Interviewer: The target is a TOBE domain-containing protein from Cyanophyceae.

Its sequence is: MNLLTLRCEQQAALFAHLRLPLPKAMGDPREVVLGIRPEHLCLLEKEDAQGVRGTVDLVENLGMSRLLRIKVEGYDLRLRMLLPADQPWSGEAVIFGVPRDRLHWFDSQTQVRWG

The starting minibinder is: QPLVFRYSTTDLFIEGDDVVLEYRSPYARRASFSVLNARAPVKLVRRGDVVTARIPLRSLRGRARVRLRVGGRERTYTFRTDGLDRSGRYVNNQ

Predicted starting complex, target first:
Amino acid sequence: MNLLTLRCEQQAALFAHLRLPLPKAMGDPREVVLGIRPEHLCLLEKEDAQGVRGTVDLVENLGMSRLLRIKVEGYDLRLRMLLPADQPWSGEAVIFGVPRDRLHWFDSQTQVRWG
Amino acid sequence: QPLVFRYSTTDLFIEGDDVVLEYRSPYARRASFSVLNARAPVKLVRRGDVVTARIPLRSLRGRARVRLRVGGRERTYTFRTDGLDRSGRYVNNQ
């Protein structure tokens, strides 16, 4: 799972240019750990306001799948995205989506899971 | 996926004139790196659950293929070395 420490503002975590709403139970923290599984990130085919641009600097061939290491463009964020072996993709640039119903939230100080 | 790769991480970065790969795993003592598409020296350093491979950039061509072996299992890493902004311009690889 990707575990990303993110700054928070006004009950939202800052992920690149996106503002991801926090669970209400977390209140209004200054920082959070976001968890997202590599297989739940999605490759987008074209520009989208909710899409995140990145550069793939490593491809790990796992046999049945490829694990892409992505540096988010313009931000100090790195994460991994899993592509099935049969999903067509080539090159170095990606645009990916962050599905809101697949996010996991952890308290940055206690590591307690909030959802 | 094989147990030796479960709960492991592999990172790649440039440090000085080297490509560096770091494999963090409980199985790191059984791990080694080699370059598949060039004659390149690989300097391995092992500390705890981390094995680090250092490969001089000049020994690689524009697209590198590096094999990580852990026991009888392996993974292959493919990356470009010629797109790096080390001096502001990569018009020519030397």

Designer: Every structure and binding outcome here comes from computation, and none is a measurement.

Interviewer: What does R75H, in the binder's seventh strand, do?

Designer: It is predicted to weaken binding. Histidine is shorter than arginine and mostly uncharged, but neither this variant nor the starting design has a reliable placement on the target, so no contact explains the loss. The start remains the reference, the best design so far.

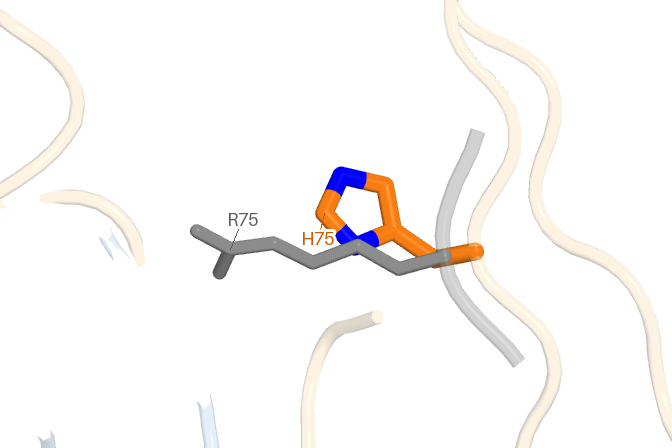
R75H with the old binder overlaid on the new pose and no target residue near enough to draw; close-ups show old side chains in gray, new ones in orange and target residues in blue. In every panel, a dashed line is a polar contact in that particular model; the description keeps to bonds found in a majority of the models.

Interviewer: How about L12D in the first strand, with Y77N, F79Y and R80E in the seventh?

Designer: That variant scores below the reference, and its placement is still uncertain. It makes hydrophobic positions more polar and reverses a charge, but no substitution can be singled out.

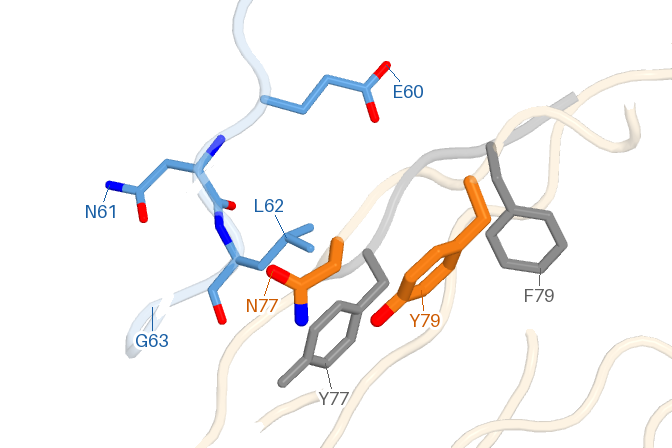
Y77N and F79Y near target E60, N61, L62 and G63, with the old binder overlaid on the new pose.

Interviewer: And L12G alone?

Designer: It is predicted to be damaging. Glycine removes the side chain and tends to destabilize strands, which may matter, though there is no dependable pose to check.

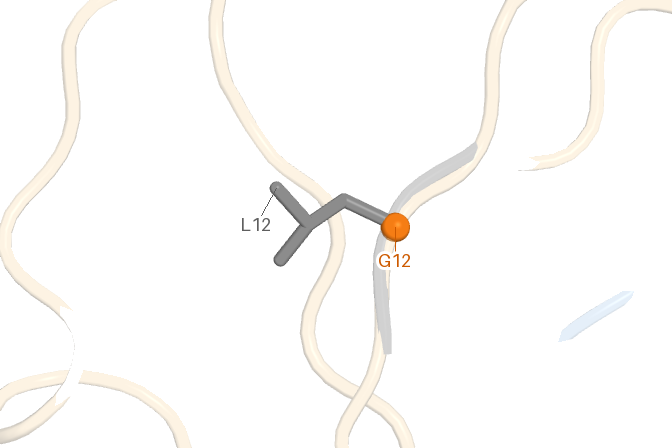
L12G with the old binder overlaid on the new pose and no target residue within drawing range.

Interviewer: What about T76I, in the seventh strand?

Designer: It scores below the reference. Isoleucine keeps threonine's branching and gives up its hydroxyl. With the binding mode unresolved, the cause is unclear.

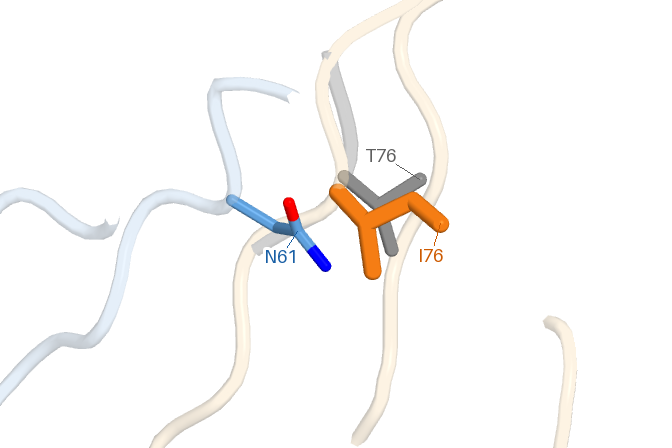
T76I beside target N61.

Interviewer: And F79M, further along that strand?

Designer: Predicted binding is about unchanged. A flexible hydrophobic chain replaces the ring, but neither design docks convincingly, so this says little about what the position needs. F79 stays.

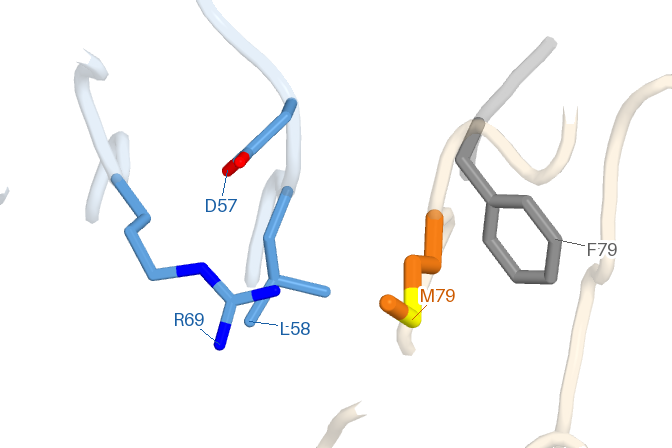
F79M with target D57, L58 and R69.

Interviewer: What happens with L12F?

Designer: Binding is predicted to weaken. The side chain stays hydrophobic and grows bulkier, and there are still no trustworthy contacts to interpret.

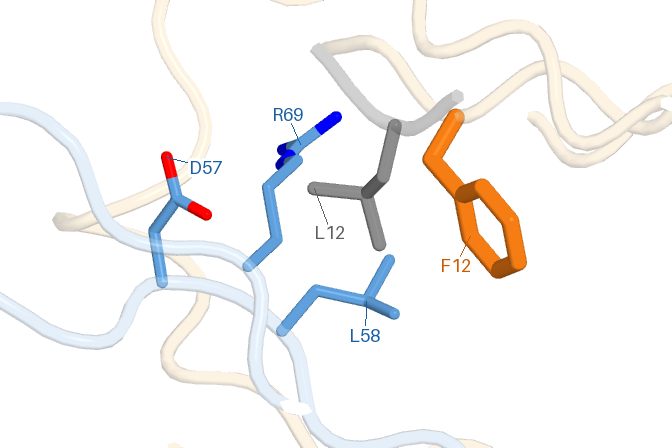
L12F with target D57, L58 and R69.

Interviewer: How does R80I fare?

Designer: It scores below the reference. The binder's seventh strand trades a long, positive side chain for a hydrophobic one. The charge might be useful, but the pose is too uncertain to say.

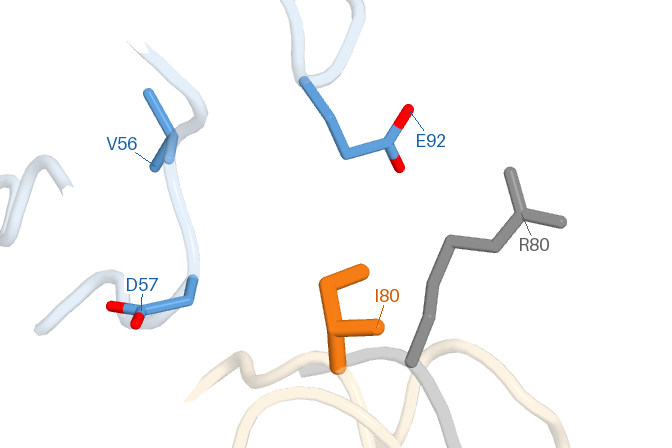
R80I near target V56, D57 and E92.

Interviewer: Suppose L12E and F13M in the first strand come with T78P and F79I in the seventh.

Designer: The set is predicted to be damaging, again with no settled pose. Proline lacks the backbone NH that strands use for pairing, so it is a suspect, but its effect cannot be separated from the others.

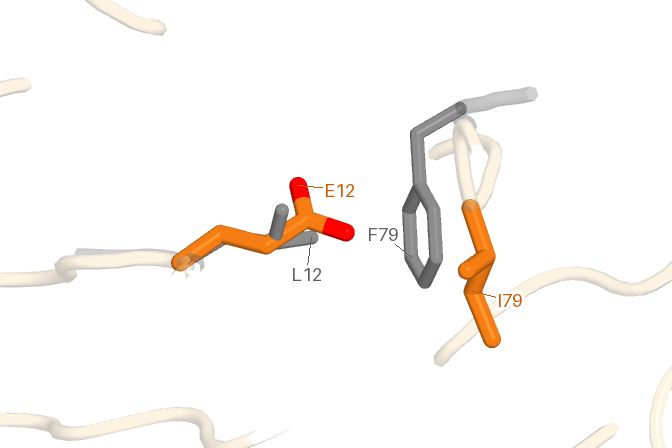
L12E and F79I with the old binder overlaid on the new pose and no target residue close enough to show.

Interviewer: What does L12V do?

Designer: It is predicted to strengthen binding greatly, and it becomes the reference. Where the leucine design had no reliable placement, this one docks with confidence. Binder V12 rests against target L58, and its backbone hydrogen-bonds to target R69. Valine is compact, hydrophobic and well suited to strands. My inference is that it fits a space where leucine and phenylalanine are too large and glycine offers nothing.

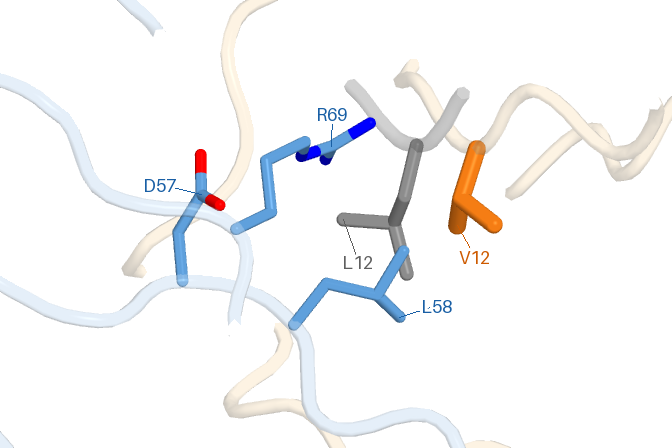
L12V with target D57, L58 and R69.

Interviewer: With V12 in place, what about R6K?

Designer: It is predicted to be tolerated, with no real gain. Neither residue makes a lasting target contact from this binder loop, and the charge is conserved. The pose shifts, bringing binder R89 near the like-charged target R78. R6 stays.

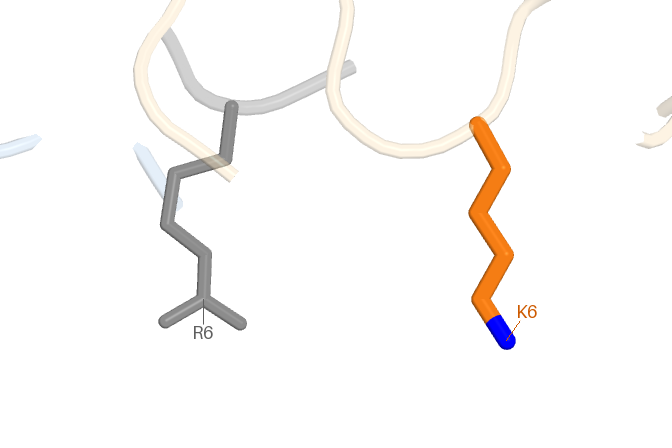
R6K with the old binder overlaid on the new pose and no target residue near enough to draw.

Interviewer: How about Q1Y, T10Y, Y77H and N93H together?

Designer: They score far below the reference, and the confident pose disappears. In the reference, binder loop residues Q1 and N93 have no stable contacts, and T10, in the first strand, only grazes target R80. Binder Y77 lies against target L58 and E60 and hydrogen-bonds to E60. Replacing that tyrosine is a plausible cause, but the variant doesn't isolate it.

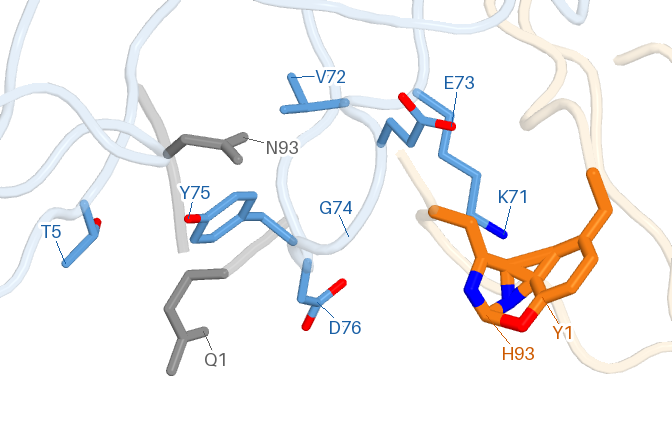
Q1Y and N93H near target T5, K71, E73, Y75 and D76, with the variant overlaid on the earlier design's pose.

Interviewer: And F79W?

Designer: It is predicted to weaken binding. Both rings press against target L58, but with tryptophan the pose moves. Binder R63 gains a salt bridge to target E92, and binder Y90 a hydrogen bond to the backbone of target R78. Binder D85 loses its salt bridge to target K71, while also escaping the like-charged target D57. These changes pull both ways, so I can only suggest that the larger ring seats less well.

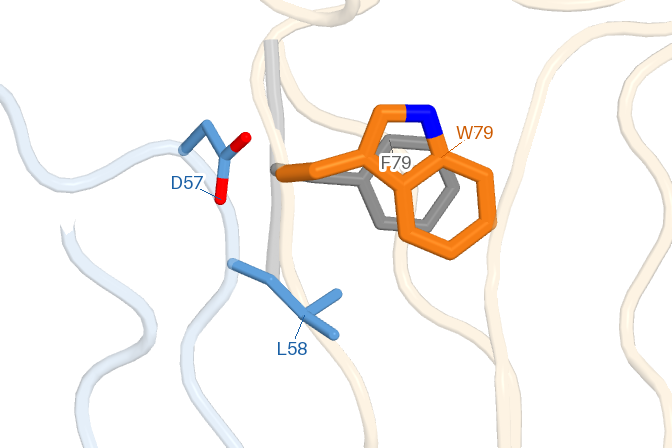
F79W beside target D57 and L58.

Interviewer: What happens with V12E?

Designer: Predicted binding weakens sharply. Valine's contacts with target L58 and R69 give way to no dependable pose at all. Glutamate might seem a good partner for that arginine, but a long, charged side chain probably suits the hydrophobic L58 poorly.

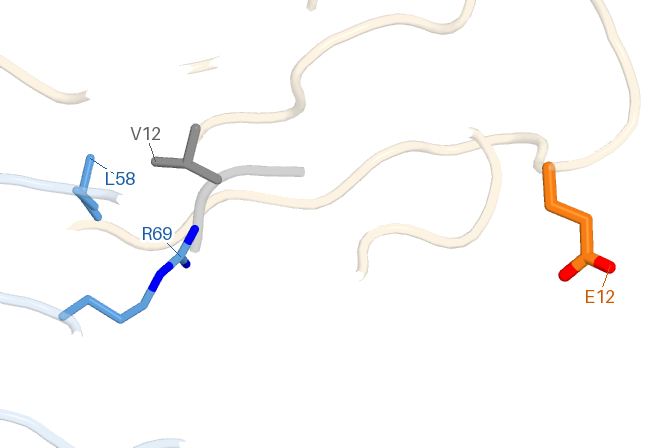
V12E near target L58 and R69, with the variant overlaid on the earlier design's pose.

Interviewer: And L3Y, in the binder's opening loop?

Designer: It scores about level with the reference and is not kept. The leucine just brushes the target's own L3, whereas tyrosine leans on target M1. The pose shifts and binder D85 moves away from target D57, yet neither change brings a net benefit.

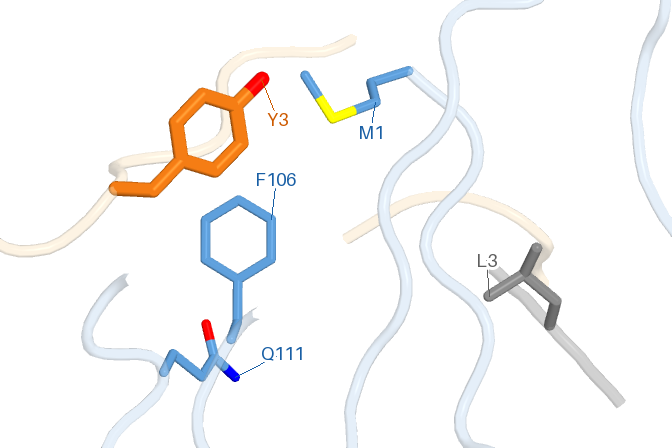
L3Y near target M1, F106 and Q111, with the old binder overlaid on the new pose.

Interviewer: What about combining T10S, Y23W, A64V and G83R?

Designer: The combination is predicted to be advantageous, and the new reference carries it all. Binder T10 only skimmed target R80, while S10 hydrogen-bonds to target E60 and, through its backbone, to target R80. In a binder loop, G83 hardly reached target D57, while R83 forms a salt bridge with target E92. Binder positions 23 and 64, in the second and sixth strands, have no steady target contact before or after. The pose shifts, and binder Y77 loses its hydrogen bond to E60. The new polar contacts may explain the gain, but no one substitution can take the credit.

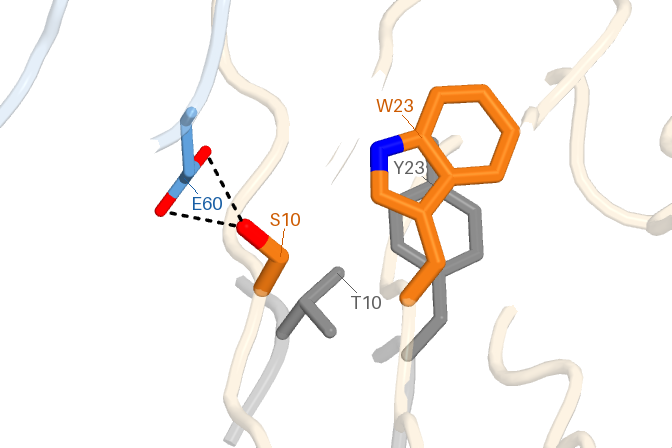
T10S and Y23W, shown with target E60.

Interviewer: How does L84F, in the same loop as R83, fare?

Designer: It is predicted to be severely damaging. Binder L84 touches target D57 and R69 only lightly, yet with phenylalanine the binder no longer has a reliable placement. A light contact need not mean spare room, and the rigid ring may crowd this spot or distort the loop.

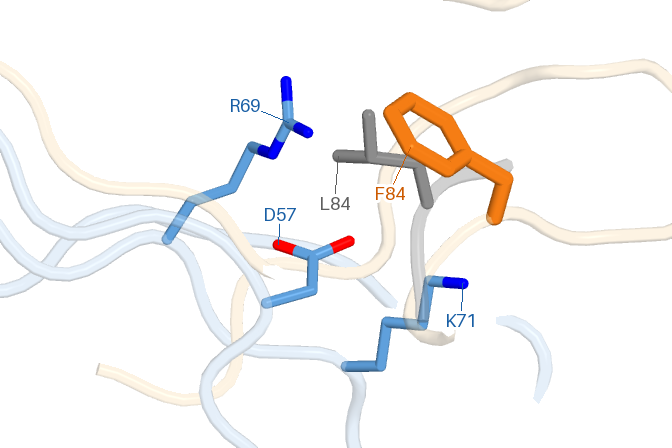
L84F near target D57, R69 and K71, with the variant overlaid on the earlier design's pose.

Interviewer: And T52R, in the fifth strand?

Designer: It scores above the reference and is carried forward. Neither threonine nor arginine holds a target contact here, although binder R89 gains a salt bridge to target D76. Any benefit looks indirect, and the contacts don't show how it arises.

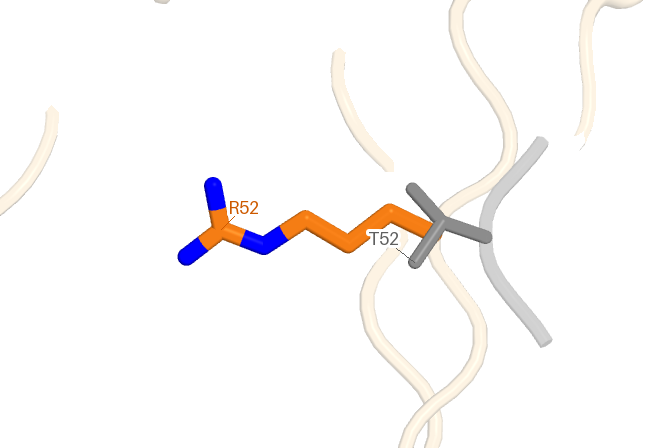
T52R, with no target residue close enough to draw.

Interviewer: What does L84Y do?

Designer: It scores far below the reference. In place of leucine's slight contacts, tyrosine hydrogen-bonds to target R69 and the backbone of target D57, but the pose shifts. Binder D11 swaps its salt bridge from target R78 to target R80, and binder R83 loses a backbone hydrogen bond to target K71. Binder Y90 settles on target T55, and binder D85 leaves the like-charged D57. Since phenylalanine also fares badly, I infer that an aromatic ring here disturbs the fit more than new hydrogen bonds can repay.

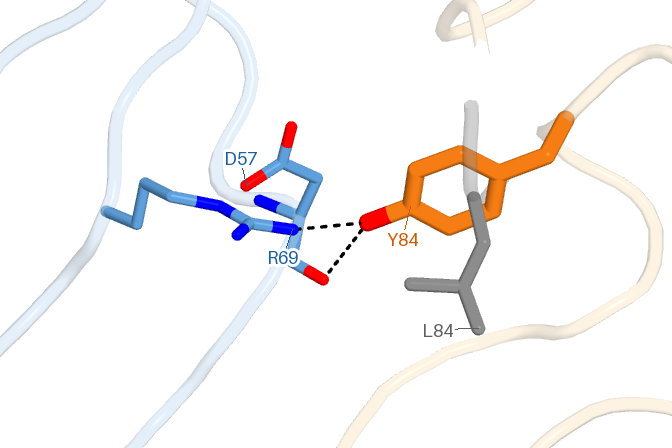
L84Y with target D57 and R69.

Interviewer: And R80N?

Designer: Binding is predicted to weaken. Binder R80 forms a salt bridge with target E92, whereas the shorter, neutral asparagine scarcely reaches E92 or target D57. Binder R83 now lies against those residues, but loses its backbone hydrogen bond to target K71. The salt bridges from binder D11 to target R78 and binder R89 to target D76 also go. This acidic patch seems to favor a long, positive side chain, which fits the earlier loss with isoleucine.

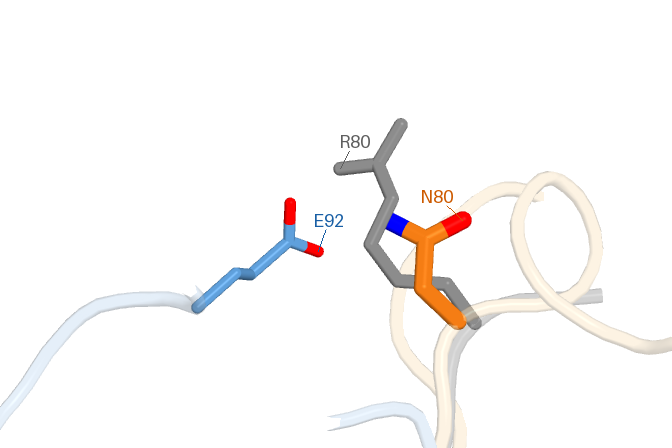
R80N beside target E92.

Interviewer: Which design comes out best overall?

Designer: The one carrying T10S, L12V, Y23W, T52R, A64V and G83R. It scores far above the start and has a confidently predicted interface.

Its sequence is: QPLVFRYSTSDVFIEGDDVVLEWRSPYARRASFSVLNARAPVKLVRRGDVVRARIPLRSLRGRVRVRLRVGGRERTYTFRTDRLDRSGRYVNNQ

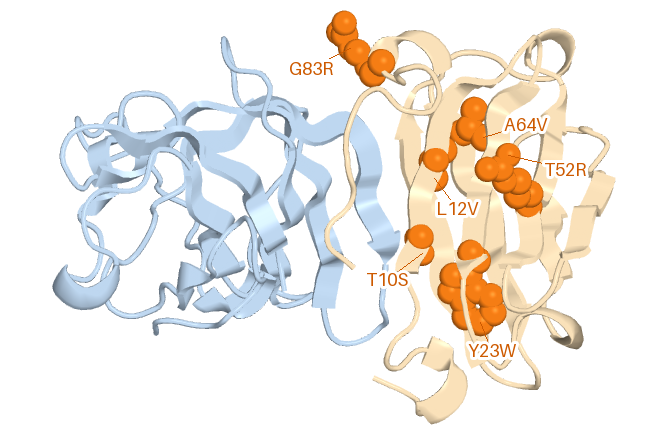
The final complex, with the target in pale blue, the binder in pale orange and side chains that differ from the start as orange spheres.

Interviewer: So what does this target want from a binder?

Designer: The predictions favor a strand paired with the target's own, here through backbone hydrogen bonds from binder T76 to target N61 and binder T78 to target V59. Beside that pairing, binder V12, Y77 and F79 cover target L58. Position 12 has the clearest preference, for a compact, branched hydrophobic side chain.

Around this core, the modelled interface matches charges. Binder R75 pairs with target E60 and rests on target L62, while binder R80 and R83 meet target E92, and binder R89 meets target D76. Binder D11 engages target R69 and R78, and binder D85 engages target K71, though it sits near the like-charged D57. Binder S10 adds a backbone hydrogen bond to target R80, binder Y90 packs against target K71, L77 and R78, and binder N93 against target L3. Many of these are never varied alone, so their individual worth is uncertain.

On the binder, the predictions argue against glycine, bulk or negative charge at 12, tryptophan at 79, phenylalanine or tyrosine at 84, and giving up the arginine at 75 or 80. They favor preserving the overall fit over adding a contact that displaces it.